# Antibody mutations against the NgoFVII B3-like domain

The target was a bacterial protein containing the C-terminal B3-like DNA-binding domain of the type II restriction endonuclease NgoFVII.

Target sequence: MPKKDDTYTVTLQKAHIEWGTHRHTNTRELIYGEGYIQIPSEYATKFNIYMSNKKGANIEYKCTSSDGTLTDVTLKASGSQGQDNLYAKQFQGSGNLKTIGSWYSKIKAKVGDKIKVTFTSSTSIYVEKL

Starting antibody Fv, numbered sequentially along each chain: VH: QVQLVQSGAEVKKPGASVKVSCKASGYTNTSFFIHWVRQAPGQGLEWMGYIYVAAGITKYNEKFRGKATMTSDTSASTAYMELSSLRSDDTAVYYCARKRSNGRMLAYWGQGTTVTVSS VL: DIVMTQSPSTLSASVGDRVTITCKASQDVDKFVAWYQQKPGKAPKLLISDDLKLASGVPSRFSGSGSGTEFTLTISSLQPDDFATYFCQQIASVLRTFGQGTKLEIK

Backbone model:
Amino acid sequence: MPKKDDTYTVTLQKAHIEWGTHRHTNTRELIYGEGYIQIPSEYATKFNIYMSNKKGANIEYKCTSSDGTLTDVTLKASGSQGQDNLYAKQFQGSGNLKTIGSWYSKIKAKVGDKIKVTFTSSTSIYVEKL
Amino acid sequence: QVQLVQSGAEVKKPGASVKVSCKASGYTNTSFFIHWVRQAPGQGLEWMGYIYVAAGITKYNEKFRGKATMTSDTSASTAYMELSSLRSDDTAVYYCARKRSNGRMLAYWGQGTTVTVSS
Amino acid sequence: DIVMTQSPSTLSASVGDRVTITCKASQDVDKFVAWYQQKPGKAPKLLISDDLKLASGVPSRFSGSGSGTEFTLTISSLQPDDFATYFCQQIASVLRTFGQGTKLEIK
Repeated sequence: MPKKDDTYTVTLQKAHIEWGTHRHTNTRELIYGEGYIQIPSEYATKFNIYMSNKKGANIEYKCTSSDGTLTDVTLKASGSQGQDNLYAKQFQGSGNLKTIGSWYSKIKAKVGDKIKVTFTSSTSIYVEKL
Repeated sequence: QVQLVQSGAEVKKPGASVKVSCKASGYTNTSFFIHWVRQAPGQGLEWMGYIYVAAGITKYNEKFRGKATMTSDTSASTAYMELSSLRSDDTAVYYCARKRSNGRMLAYWGQGTTVTVSS
Repeated sequence: DIVMTQSPSTLSASVGDRVTITCKASQDVDKFVAWYQQKPGKAPKLLISDDLKLASGVPSRFSGSGSGTEFTLTISSLQPDDFATYFCQQIASVLRTFGQGTKLEIK
């Protein structure tokens, strides 16, 4: 599990901001306003950032943003499907995939912007656009 | 009902320091920011910075970096602001203020703490 | 830093008048501006939120408008209770800034 003050920075890509349009398939309709916060594999392993459903767990991550738009919002950490996979690849809104995309819109985030993620406990994060 | 109660007025000499407190009470909300705002006599409002109380994470207006130090006591739901090396132009009313949980604007304000620095 | 410039600095008006206070931002802040009312000896009170919505309990004679760099607070029919100082604040940046204030004097 992460420790207080563990931190990483990601550079936003189109997929992170426009997730619903990026993951469109023949059987999945186009969805606007969805987004996620990437967890690079190096930091997922370094800090032991586990998937919310790791081995039957229900890990709820709490998120607060520096601009105040997100306050104690529940996120899920998700990753690749597989019984032995423990590490998350992204944070996303619990039960609402538009939670992070809406935040990006409100802070005017765009491709190339940097997001700093800081753990404030093992399951709490503070997020900031640099 | 969210309430912010600040410590009482202070009179200080130049060169001293002062620590203003801001205690939050009301419905349980463990994740909150306390903003500090200065108002010199007859002047407007100046945003000094904020502290995210649960984690002690701060942002300062550069004008007040080195002058103001913001801290918190999460168990007491209290934020503090210490002003160092006081000068007469630090005389002001100091407010703490808090945003709504899903907004950015300062919806809840403390009563203000008057700090007077007399030479 | 984003500078917020209010005009006028002082405004004298009569009960029933329509009053307009302007706030200009030094760069684009979208609609992320809030307005506050402050009466002598009291803490500021939120009037207009960042979506140009009235805060709870604020009379409908108050309205906010604008986007980008220019914003307006309007009081459609001035009442005696509206004698106060008004501040705009940009909340687009984590580093908030206030306008210098507009003192509204009712004659």

Every structure and binding outcome here came from prediction, and none was measured.

## Round 1: heavy-chain Y52Q

Grafting Y52Q onto the starting sequence greatly loosened its predicted grip on the target. In CDR-H2, Y52 had hydrogen-bonded to target T64 and packed against target T64 and Y126. The variant could not be placed reliably, so its contacts were unknown, but glutamine probably could not replace the ring's broad packing surface. The starting design remained the parent sequence.

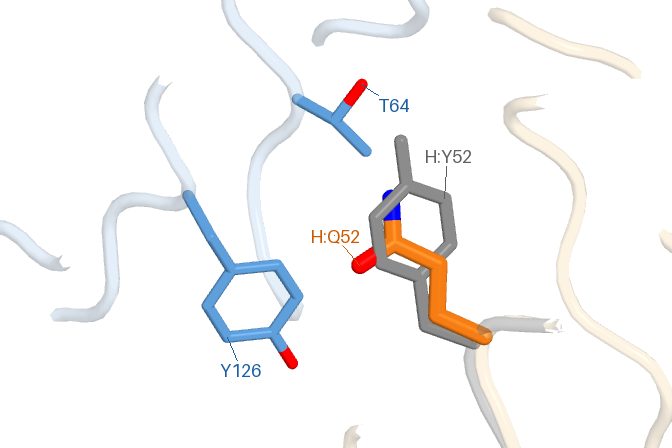
Heavy-chain Y52Q laid onto the earlier design's pose, with the old side chain gray, the new one orange, and target T64 and Y126 blue. In every panel, a dashed line is a polar contact in that particular model; the description keeps to bonds found in a majority of the models.

## Round 2: heavy-chain Y50F

Set against the parent sequence, the Y50F variant showed superior predicted binding. This CDR-H2 tyrosine had hydrogen-bonded to target Y126 and the backbone of target S66. Phenylalanine, lacking the hydroxyl, packed against S66 instead. Burying a hydroxyl means stripping water from it, and in this setting its bonds may not have repaid that cost. Y50F was carried forward.

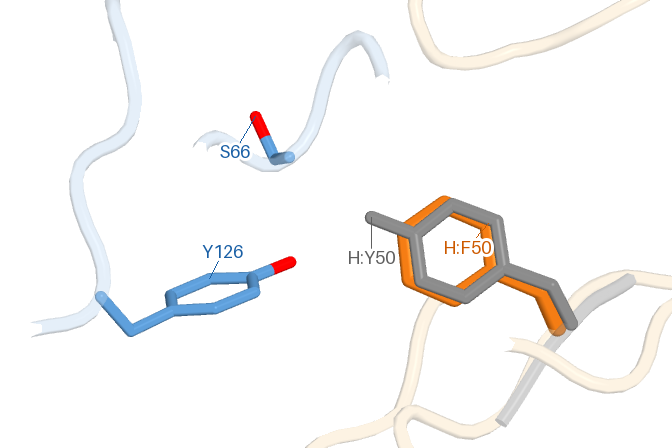
Heavy-chain Y50F with target S66 and Y126.

## Round 3: heavy-chain S101Y

In the S101Y variant, the modelled interaction kept about the same strength. The backbone of S101, in CDR-H3, had hydrogen-bonded to target T71, whereas tyrosine packed against that threonine. The exchange appeared roughly even, and the parent sequence kept serine.

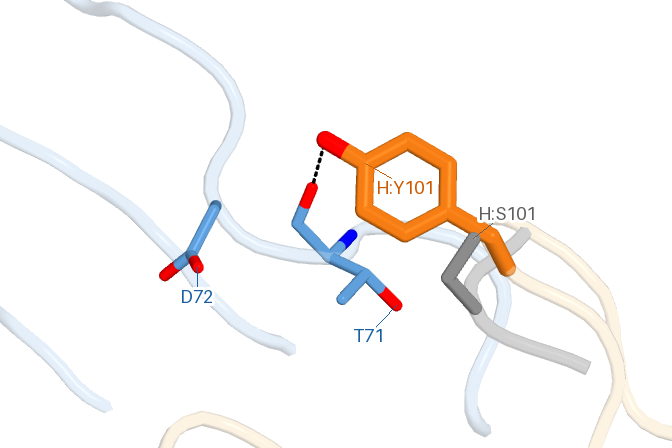
Heavy-chain S101Y with target T71 and D72.

## Round 4: light-chain D28E

Predicted affinity after D28E was essentially unchanged. D28, in CDR-L1, had formed a salt bridge with target K108, while the longer glutamate found no lasting contact despite carrying the same charge. The bridge therefore seemed to contribute little. The mutation was not kept.

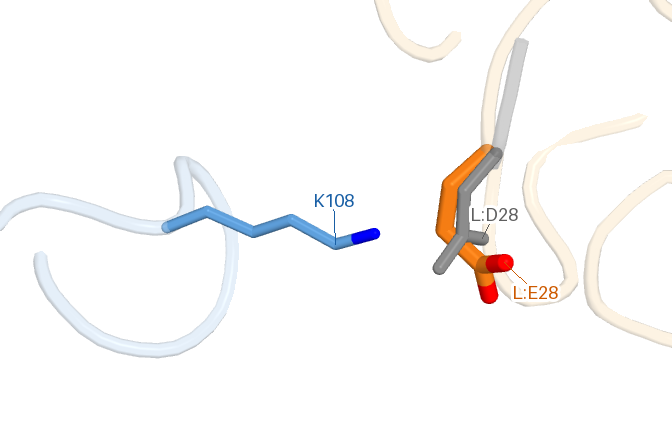
Light-chain D28E with target K108.

## Round 5: light-chain D30Y

Adding D30Y to the parent sequence left its computed grip much as it was. This CDR-L1 aspartate had rested against target K108, and tyrosine only grazed target E29 and K108. The larger side chain apparently found no surface to settle on, and D30 stayed.

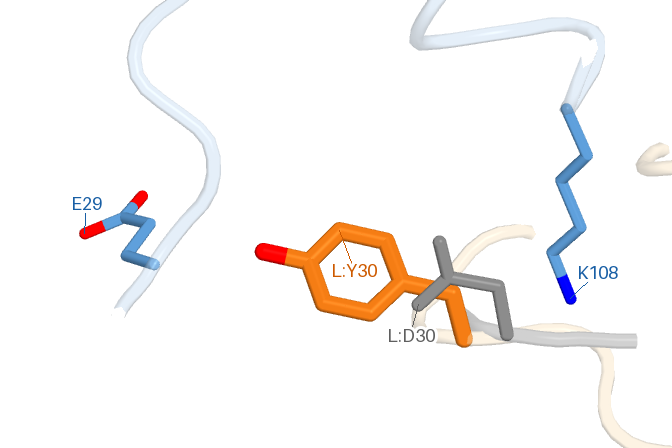
Light-chain D30Y with target E29 and K108.

## Round 6: heavy-chain K59A

Compared with the parent sequence, K59A was practically indistinguishable in predicted binding. Trimming this CDR-H2 lysine to alanine removed a salt bridge with target E128 and left no stable contact. Charge pairs often add little when water competes for both partners, which may have applied here. K59 was retained.

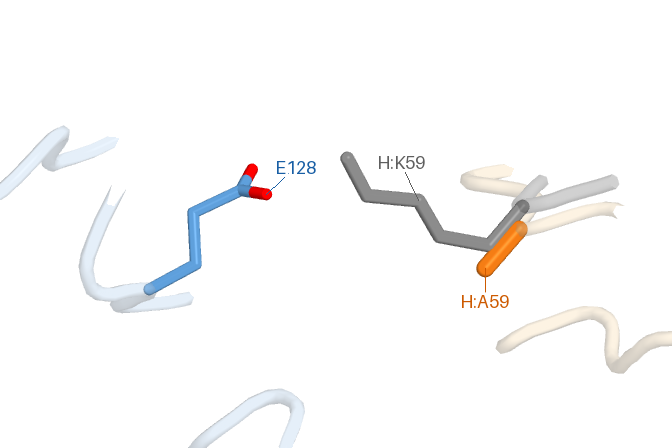
Heavy-chain K59A with target E128.

## Round 7: heavy-chain A55W

In the A55W variant, the predicted interaction was severely weakened. The small A55, in CDR-H2, had sat against target T120, and with tryptophan no dependable binding arrangement emerged. A spot that suited a methyl group probably lacked room for an indole ring. The mutation was discarded.

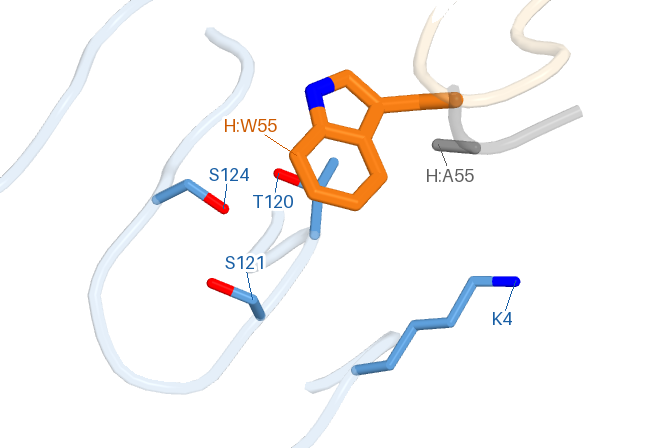
Heavy-chain A55W with target K4, T120, S121 and S124.

## Round 8: heavy-chain K99Q

Predicted affinity after K99Q was greatly improved. K99, in CDR-H3, had packed against target G68 and hydrogen-bonded to target T71. Glutamine bonded to the backbone of target D67 instead.

The change spread to other residues. Heavy-chain F33 gained packing against target G68, and the backbone of heavy-chain N102 gained hydrogen bonds to target T71 and the G68 backbone. Hydrogen bonds from heavy-chain S31 to target D72 and from heavy-chain R104 to target T69 were lost. A neutral amide is cheaper to bury than a charged amine, and it may have let CDR-H3 fit the target loop more closely. K99Q joined Y50F in the parent sequence.

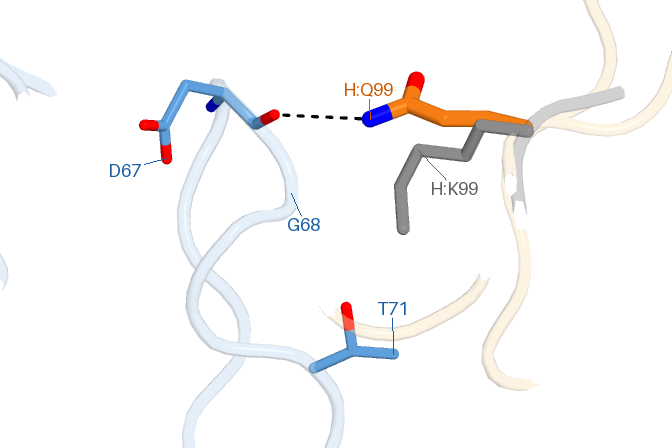
Heavy-chain K99Q with target D67, G68 and T71.

## Round 9: heavy-chain R104Y

Grafting R104Y onto the parent sequence sharply loosened its predicted grip. R104, in CDR-H3, had packed against target D67 and T69, formed a salt bridge with D67 and hydrogen-bonded to the backbone of target K106. Tyrosine offered only packing, against target G68, T69 and K106.

Elsewhere, light-chain R96 gained a hydrogen bond to the target D67 backbone, while heavy-chain F33 lost its packing against target G68. Bulk alone seemed a poor substitute for arginine's charge and hydrogen bonding, and R104 stayed.

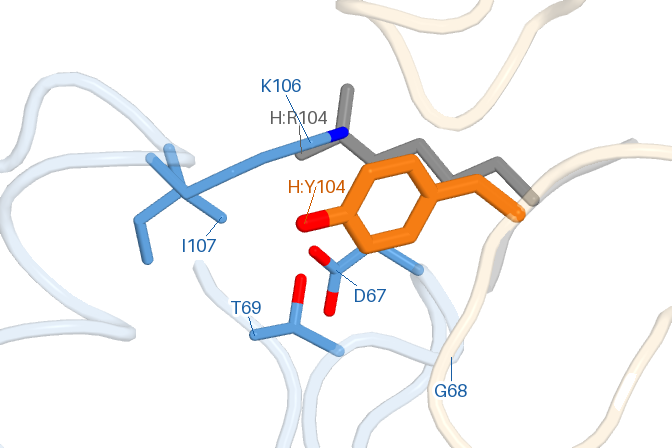
Heavy-chain R104Y with target D67, G68, T69, K106 and I107.

## Round 10: heavy-chain R104E

Set against the parent sequence, R104E was far inferior in computed binding. Glutamate packed along target D67, G68 and T69 and formed a salt bridge with target K106, but it put a negative charge beside D67, arginine's former partner.

Heavy-chain Q99 and N102 also lost their hydrogen bonds to the target loop. New packing of heavy-chain F50 against target S66 did not compensate, nor did hydrogen bonds from the light-chain I91 backbone to target K106 and from light-chain R96 to the target D67 backbone. Charge repulsion plausibly unsettled CDR-H3, and the mutation was dropped.

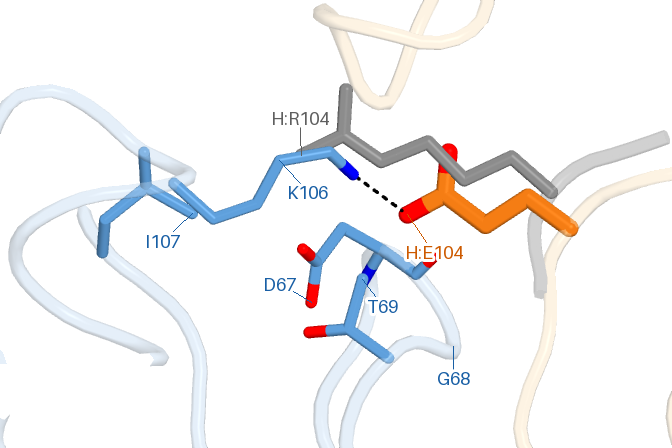
Heavy-chain R104E with target D67, G68, T69, K106 and I107.

## Round 11: heavy-chain G103N

In the G103N variant, the predicted interaction was largely preserved. G103, in CDR-H3, had made a backbone-to-backbone hydrogen bond with target G68. Asparagine only brushed target D67, G68 and T69, and heavy-chain N102 lost its backbone bond to target T71. The contacts did not explain why these losses were tolerated. Glycine was kept.

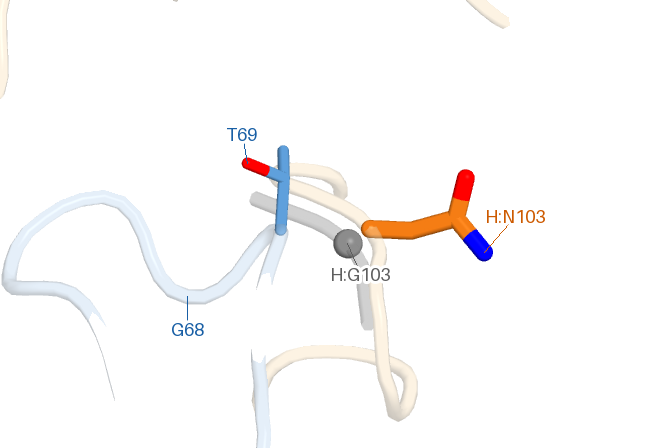
Heavy-chain G103N with target G68 and T69.

## Round 12: light-chain D51E

Computed affinity after D51E was about the same. Neither aspartate nor glutamate at this CDR-L2 position made a persistent target contact, so the extra length presumably had nothing to act on. The parent sequence stood.

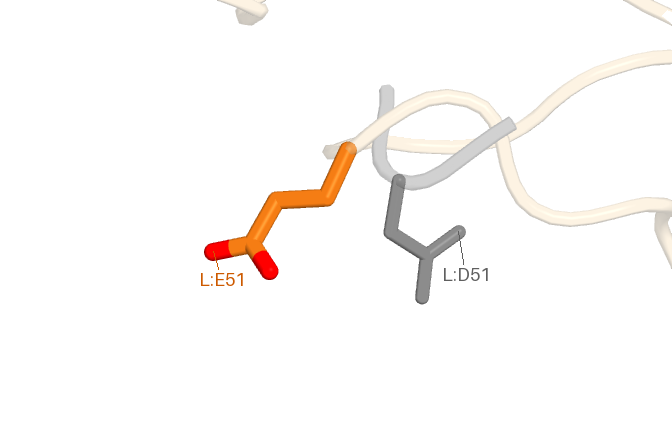
Light-chain D51E, with no target residue near enough to be drawn.

## Round 13: heavy-chain F50Y

Putting tyrosine back with F50Y left the parent sequence's predicted grip essentially unchanged. By now F50 only skimmed target S66 and Y126, and tyrosine restored the hydrogen bonds to Y126 and the S66 backbone.

Phenylalanine's advantage in round 2 thus did not recur. K99Q had arrived in between and may have altered this part of the interface, a reminder that a mutation's value can depend on its background. F50 remained.

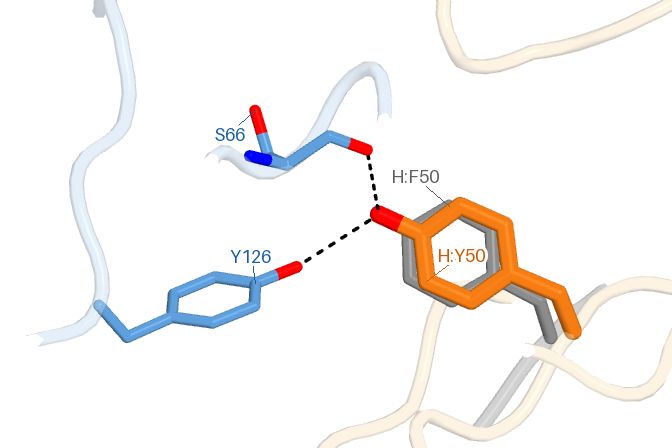
Heavy-chain F50Y with target S66 and Y126.

## Round 14: heavy-chain R104Q

Beside the parent sequence, the R104Q variant showed far inferior predicted binding. Glutamine packed against target T69 and hydrogen-bonded to target K106, but lacked arginine's packing and salt bridge with target D67. Heavy-chain S31 also traded packing against target D72 for a hydrogen bond.

Aromatic, acidic and neutral polar replacements had all fared badly, suggesting that the positive charge reaching D67 was what they lacked. R104 was retained.

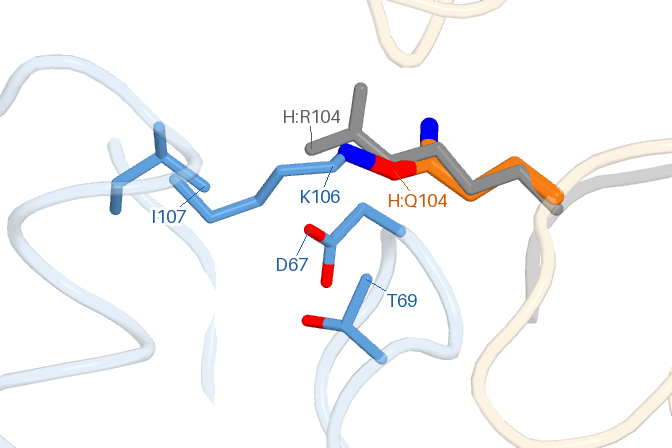
Heavy-chain R104Q with target D67, T69, K106 and I107.

## Round 15: light-chain F32W

In the F32W variant, the predicted interaction was strengthened. F32, in CDR-L1, had made only glancing contact with K106 in a target helix, whereas tryptophan packed against it. The larger ring probably spanned the gap and gave the long lysine side chain a flat face to lie on. F32W was carried forward.

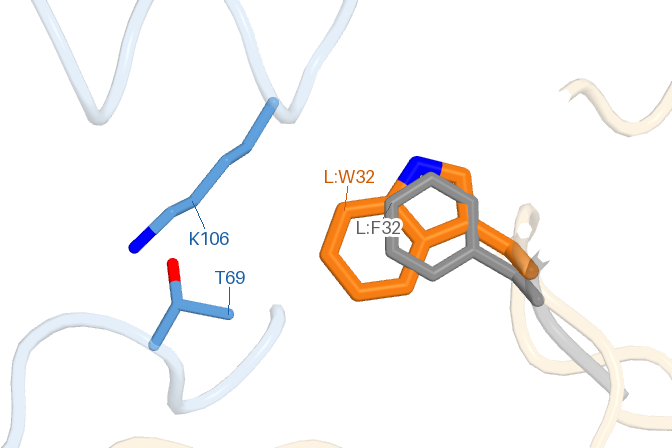
Light-chain F32W with target T69 and K106.

## Heavy-chain Y50F and K99Q with light-chain F32W

The best design in the series combined these three mutations. Its predicted binding was far better than the starting antibody's, and its interface was modelled with confidence.

Final sequence: VH: QVQLVQSGAEVKKPGASVKVSCKASGYTNTSFFIHWVRQAPGQGLEWMGFIYVAAGITKYNEKFRGKATMTSDTSASTAYMELSSLRSDDTAVYYCARQRSNGRMLAYWGQGTTVTVSS VL: DIVMTQSPSTLSASVGDRVTITCKASQDVDKWVAWYQQKPGKAPKLLISDDLKLASGVPSRFSGSGSGTEFTLTISSLQPDDFATYFCQQIASVLRTFGQGTKLEIK

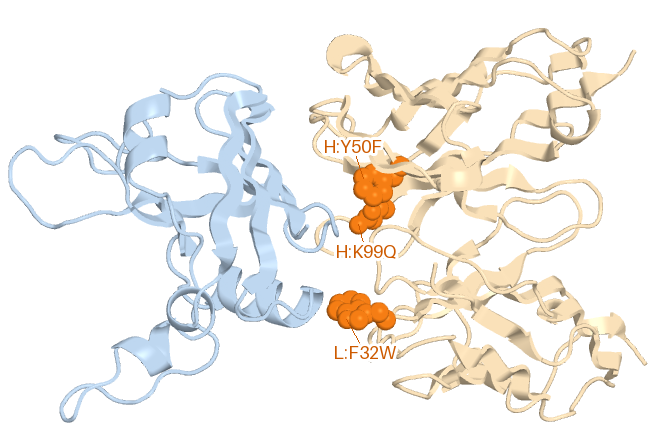
The whole final complex, with the target pale blue, the antibody pale orange and the side chains that differ from the start as orange spheres.

## What this target wants from a binder

The predictions favored a CDR-H3 fitted closely to the target loop from D67 to T71. That meant arginine at heavy-chain 104 to pair with D67, and glutamine rather than lysine at heavy-chain 99, with the backbones of heavy-chain N102 and G103 bonding to the loop.

Around this core, they favored aromatic packing: heavy-chain Y52 against target T64 and Y126, and light-chain W32 against target K106. A small residue suited heavy-chain 55, next to target T120. Heavy-chain S31, F33 and I57 and light-chain V94 also lined the interface but were never varied, while heavy-chain 50 accepted phenylalanine or tyrosine once Q99 was present.

The changes to avoid, by these predictions, were replacing heavy-chain R104, giving up the ring of heavy-chain Y52 and crowding heavy-chain 55. The salt bridges to target K108 and E128 appeared dispensable, so a contact seen in a model did not necessarily add predicted affinity.